Client: How does a minibinder grip a surface where exposed hydrophobic side chains sit among arginines, acids and glutamines? My target is a peptidase inhibitor I78 family protein from Qipengyuania.

Target sequence: MSVTACAPRHSSLTERAAAEGACDARPAQVHVGQQASQEIAQRIQDVTRARIFEWIEPDMIVTTAFSPWRVRVTLNGEGRITAITCG

Starting binder: EEEYTVEVGNLRAIRRQIGEDNIIIEIEFYDDDGNLIDRETLSFSKKSKLPYFSFRLGDDPLIMDRDEITTPENFEKFLEKLQKFIERALQ

Consultant: It has to cover the greasy patches while finding partners for the polar groups it takes out of water. All structures and binding changes here are computed, with no measurement to confirm them. Each trial mutates the baseline, the best binder so far, and is judged against it.

Client: Estimate whether F29E, D38E, L42M and R56Q together improve, impair or maintain binding.

Consultant: They likely impair it. Binder R56, on strand 5, pairs with target E20 and hydrogen-bonds to the backbone of target R49 and A50; glutamine turns to target Q42 and D46 instead. Binder position 38 also loses its salt bridge to target R51. Lost charge pairing may contribute, but no mutation is isolated.

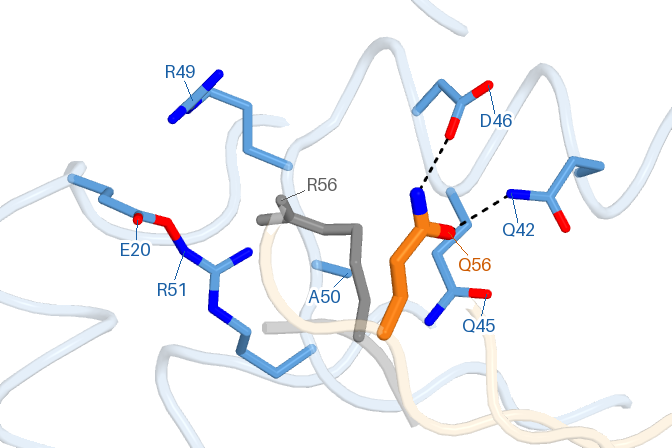
R56Q near target E20, Q42, D46 and R49, with the old side chain gray, the new one orange and target residues blue. Dashes in these pictures mark polar contacts in a single prediction; the text counts only contacts that most of the models share.

Client: Is the binder worse than the baseline after D38L and S54G?

Consultant: Yes, it is predicted to bind worse. Binder G54 makes backbone hydrogen bonds with target Q45 and F53. On strand 4, however, L38 trades target R51 for W69, and binder E40 also loses its salt bridge to that arginine, possibly leaving the charge poorly compensated.

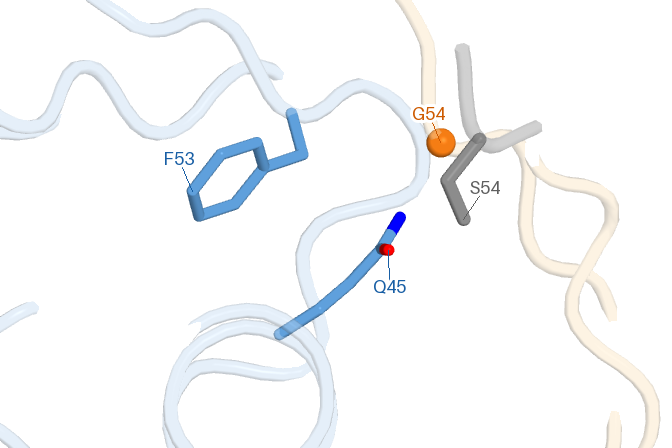
S54G beside target Q45 and F53.

Client: Claim: D38L with L42M beats the baseline. Agree or disagree?

Consultant: Disagree; modelled binding is worse. Binder M42 rests against target I52 as leucine does, while L38 gives up the salt bridge to target R51 and finds no lasting partner. That uncompensated loss is a plausible cause.

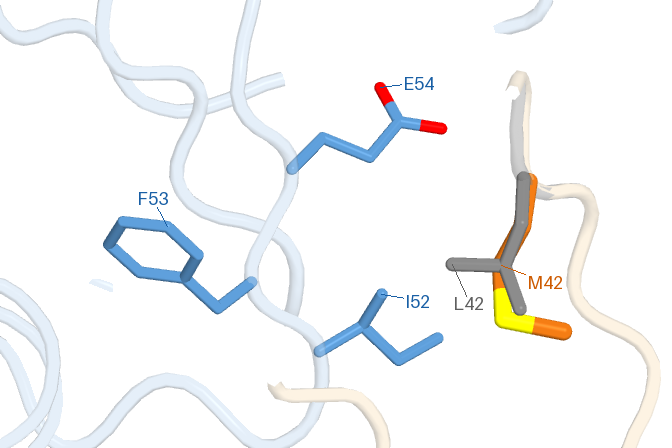
L42M beside target I52, F53 and E54.

Client: Tell me whether S54G with P61L improves affinity.

Consultant: Yes, predicted affinity improves, and both mutations enter the baseline. On binder strand 6, leucine reaches target Q42 and Q45, where proline has no stable contact. Binder G54 bonds to target Q45 through its backbone in place of the serine hydroxyl, and binder Y52 gains contacts with both glutamines. Glycine may make room against this target helix, though the credit is shared.

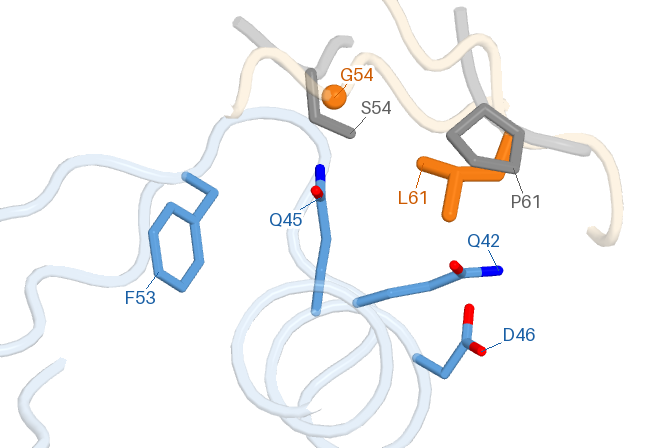
S54G and P61L with target Q42, Q45, D46 and F53.

Client: Which direction does binding move with G54S and Q91R?

Consultant: Downward, by prediction. The restored serine hydrogen-bonds to target Q45, but binder Y52 loses its hold on target Q42 and Q45. Binder position 91 stays clear of the target either way, so the likelier cause is serine competing with the tyrosine.

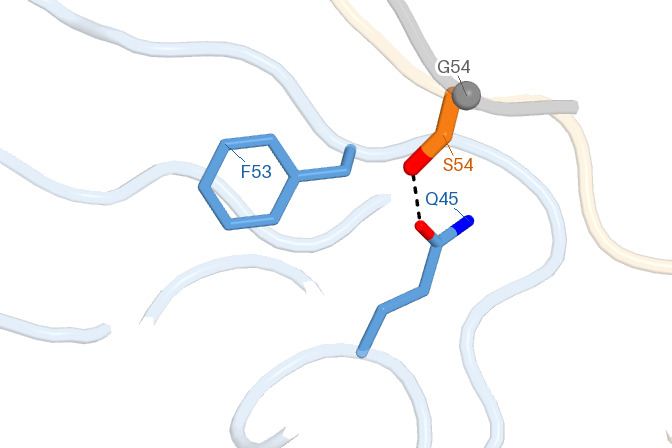
G54S beside target Q45 and F53.

Client: Should I prioritize D59I with I63L?

Consultant: No, deprioritize it; computed binding falls. Isoleucine cannot keep the salt bridge between binder loop residue D59 and target R49. On strand 6, L63 only grazes target Q42, against which I63 sits snugly. Either charge or shape could explain the drop.

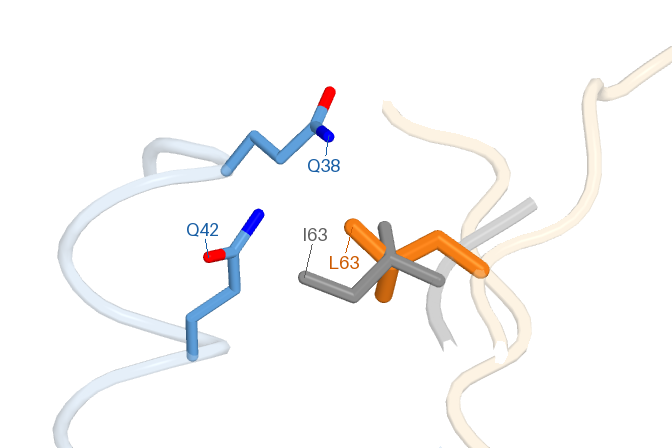
I63L near target Q38 and Q42.

Client: Estimate the effect of D38G, T41E, L61I and I63P.

Consultant: They likely impair binding severely. Glycine removes the salt bridge to target R51, and binder positions 61 and 63 largely withdraw from target Q42. Binder E41 keeps the backbone bond to target R70 and touches target T63. Glycine and proline may also destabilize their strands.

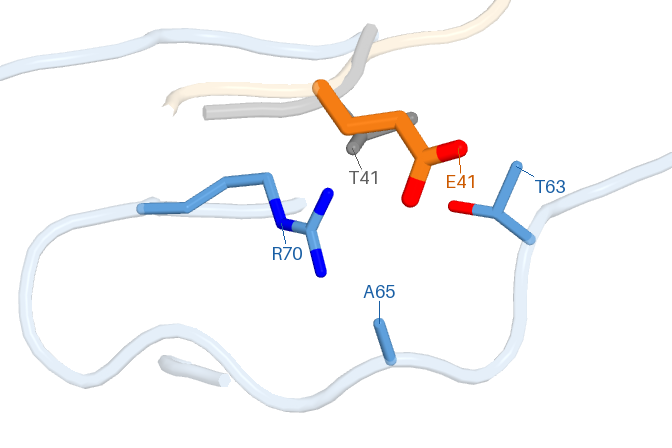
T41E with target T63, A65 and R70.

Client: Is the binder worse after N22P and E40A?

Consultant: Yes, it is expected to bind far worse. Alanine still touches target I52 but loses glutamate's salt bridge to target R51 and hydrogen bond to target S67. On strand 3, proline cannot reproduce asparagine's bond to the backbone of target I61. Both mutations remove polar links, so either could be responsible.

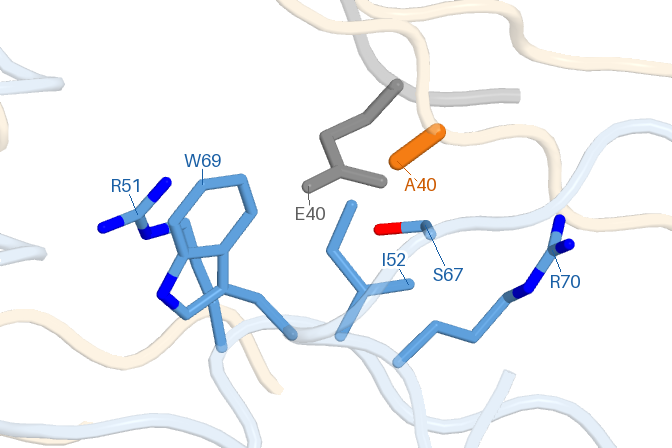
E40A with target R51, I52 and S67.

Client: Claim: N22Q, E40Y, D59E and I63Y make a better binder. Agree or disagree?

Consultant: Disagree; predicted binding is far worse. Binder Q22, E59 and Y63 keep their respective target partners, I61, R49 and Q42. Binder Y40 hydrogen-bonds to target R51 but offers no charge, which suggests that an acid matters there. The added bulk of all four could also disturb the fit.

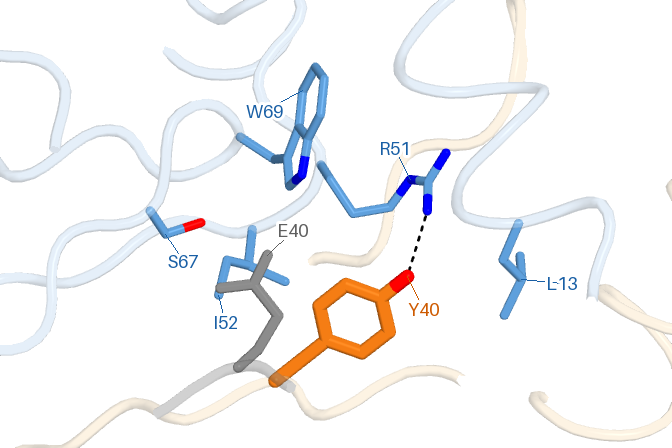
E40Y with target R51, I52, S67 and W69.

Client: Tell me whether L42G, F55I, L57T and Q91M improve affinity.

Consultant: No, modelled affinity drops sharply. Binder position 42 lets go of target I52, position 55 of target R51, and position 57 of target L13, while 91 remains uninvolved. The smaller side chains on strands 4 and 5 probably leave too much nonpolar surface uncovered.

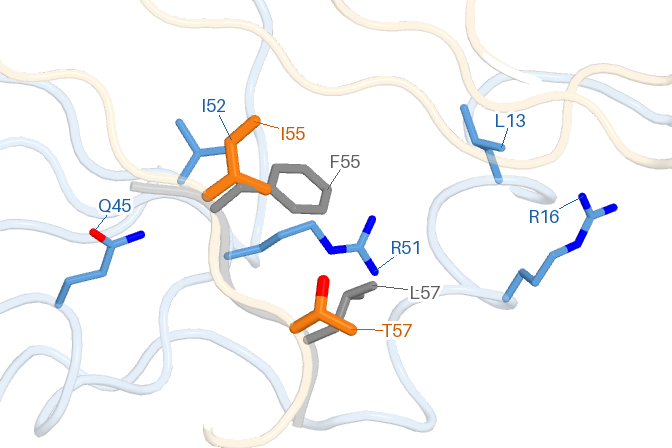
F55I and L57T with target L13, R16, R51 and I52.

Client: Which way does binding move with G19S, D38L, Q83N and A89V?

Consultant: Upward in the prediction, and all four join the baseline. Binder L38 sacrifices the salt bridge but now lies against target A17 and R51, while binder I37 and L90 gain target T14 and L13, respectively. Binder S19 only brushes target I61, N83 has no regular partner, and V89 keeps the backbone bond to target R16. Packing may repay the lost charge, but D38L also appears in two losing trials, so its value seems to depend on context.

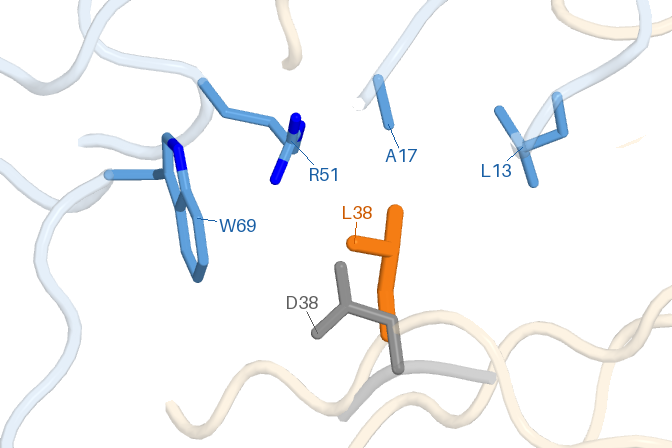
D38L with target L13, A17, R51 and W69.

Client: Should I prioritize T41E with L50Y?

Consultant: There is no particular reason to; predicted binding is about unchanged, so the baseline stays. In its loop, binder Y50 retains target A36 and W55 and extends to target E57, L75 and G79. Binder E41 adds a hydrogen bond to target T63. Contacts lost at target Q38 may offset these gains.

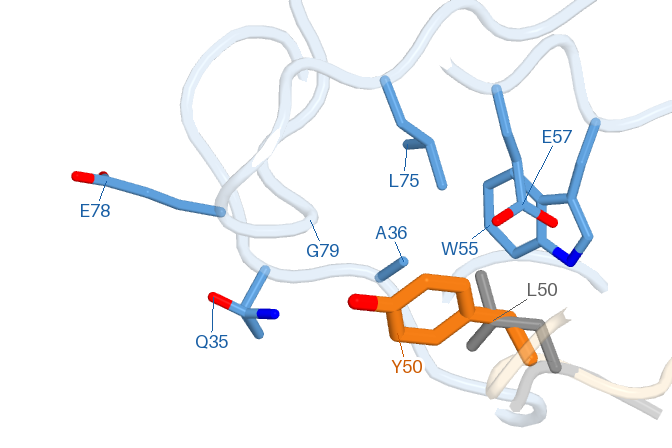
L50Y with target A36, W55, E57, L75 and G79.

Client: Estimate what F29L and I37L do to binding.

Consultant: They likely maintain it, and neither is carried forward. Binder L29 loses phenylalanine's contact with target L13, and L37 sits more loosely on target L13 and T14. These contacts appear dispensable, perhaps because binder L57 and L90 also cover target L13.

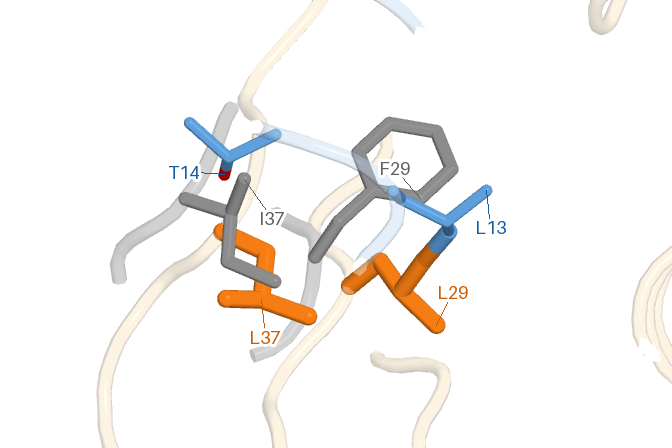
I37L and F29L near target L13 and T14.

Client: Is the binder worse after D59S and L61Y?

Consultant: Yes, computed binding is far worse. Binder Y61 stays on target Q45 and adds hydrogen bonds to target D46, but serine forfeits the salt bridge to target R49. Binder E40 also loses its pairing with target R51. The new hydrogen bonds apparently cannot make up for those charge pairs.

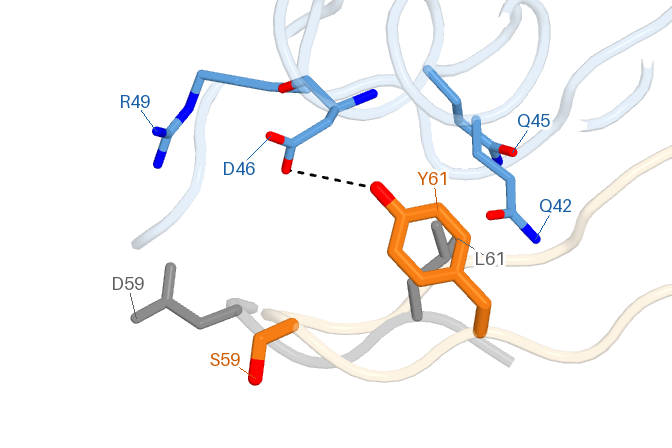
L61Y and D59S with target Q45, D46 and R49.

Client: Claim: L42Q with L50N beats the baseline. Agree or disagree?

Consultant: Disagree; it is predicted to be about equal, and the baseline stands. Binder Q42 still lies against target I52, and N50 against target A36 and W55, adding a backbone bond to the latter. Both positions seem to accept a polar side chain that preserves the packing.

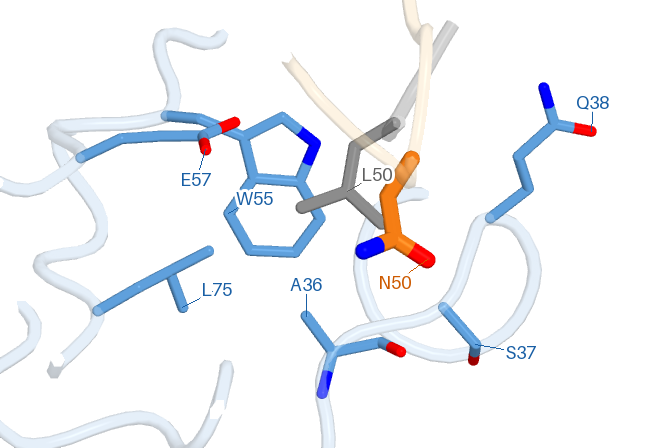
L50N with target A36, Q38 and W55.

Client: Tell me whether N22A, L50F, F55L and R56E improve affinity.

Consultant: No, expected affinity drops steeply. The binder cannot be placed reliably, so there are no new contacts to interpret. In the baseline, binder F55 covers target R51 and I52, and binder R56 pairs with target D46. Reversing that charge could cause repulsion, but this is conjecture.

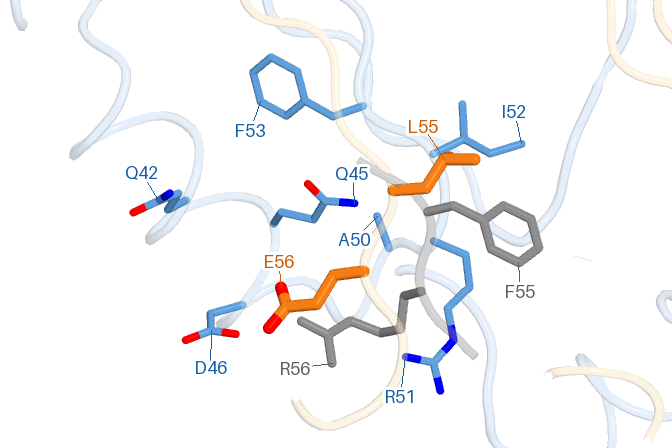
R56E and F55L with target D46, R51 and I52.

Client: Which direction does binding move with L50I and Y52W?

Consultant: Far downward, as modelled. Binder I50 keeps target W55 but loses target A36. Binder W52 retains most of tyrosine's contacts but not the backbone bond to target Q38, and binder R56 switches from target D46 to E20. The larger ring may shift the binder, though the contacts do not explain so large a loss.

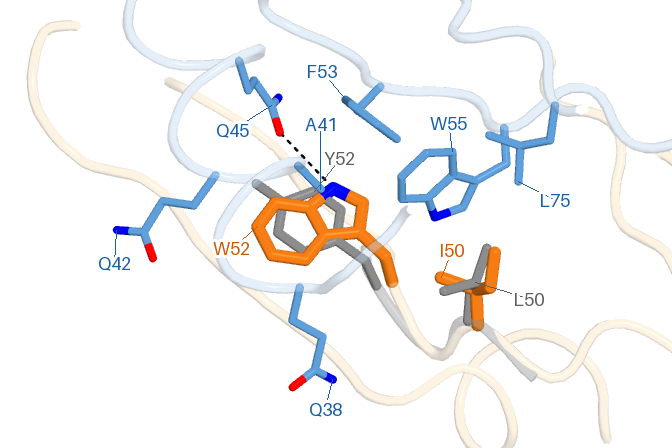
Y52W and L50I with target Q38, Q42, Q45 and W55.

Client: Should I prioritize L38I, S43H, L50R and G54T?

Consultant: No; predicted binding falls heavily. Binder S43 hydrogen-bonds to the backbone of target I61 and T63; histidine loses the former bond while adding other contacts. Threonine adds bulk beside target Q45, binder I38 loses target A17, and binder R50 leaves target A36 and pairs with target E57. Crowding at binder positions 43 and 54 is a plausible cause.

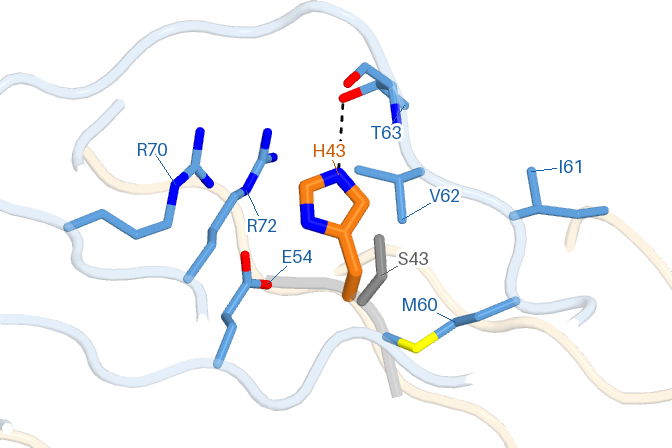
S43H with target E54, I61, V62 and T63.

Client: Which design is best overall?

Consultant: The one carrying G19S, D38L, S54G, P61L, Q83N and A89V, which is predicted to bind far better than the start.

Final binder: EEEYTVEVGNLRAIRRQISEDNIIIEIEFYDDDGNLILRETLSFSKKSKLPYFGFRLGDDLLIMDRDEITTPENFEKFLEKLNKFIERVLQ

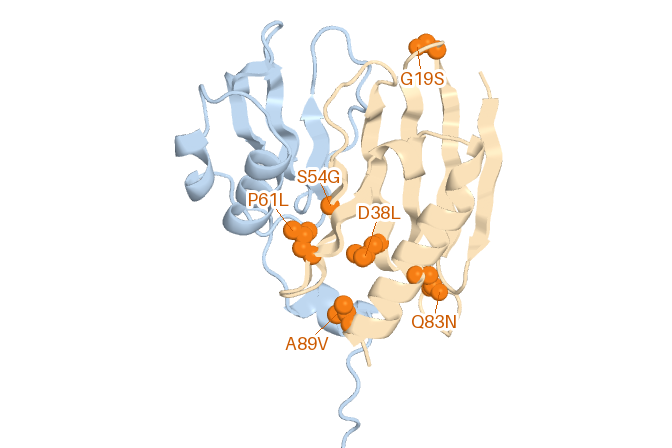
The whole final complex, with the target pale blue, the binder pale orange and side chains that differ from the start as orange spheres.

Client: What does this target want from a binder?

Consultant: The predictions favor matched charges: binder E40 against target R51, D59 against target R49, and R56 near target D46 or E20. Around these they favor hydrophobic cover, with binder F55 over target I52, L57 and L90 over target L13, and L38 where it can reach target A17 and R51. Along the target helix bearing Q42 and Q45, they favor binder Y52, a minimal G54, and aliphatic L61 and I63. Near target I61, the compact, polar binder residues N22 and S43 appear to suit.

Binder positions 29, 37, 41, 42 and 50 tolerate some substitutions. Because every trial combines mutations, lessons about single positions remain inferences. With that caution, the predictions argue against removing a salt bridge without compensation, putting proline in contacting strands, stripping down the side chains at 42, 55 and 57 together, and enlarging those at 43, 52 or 54.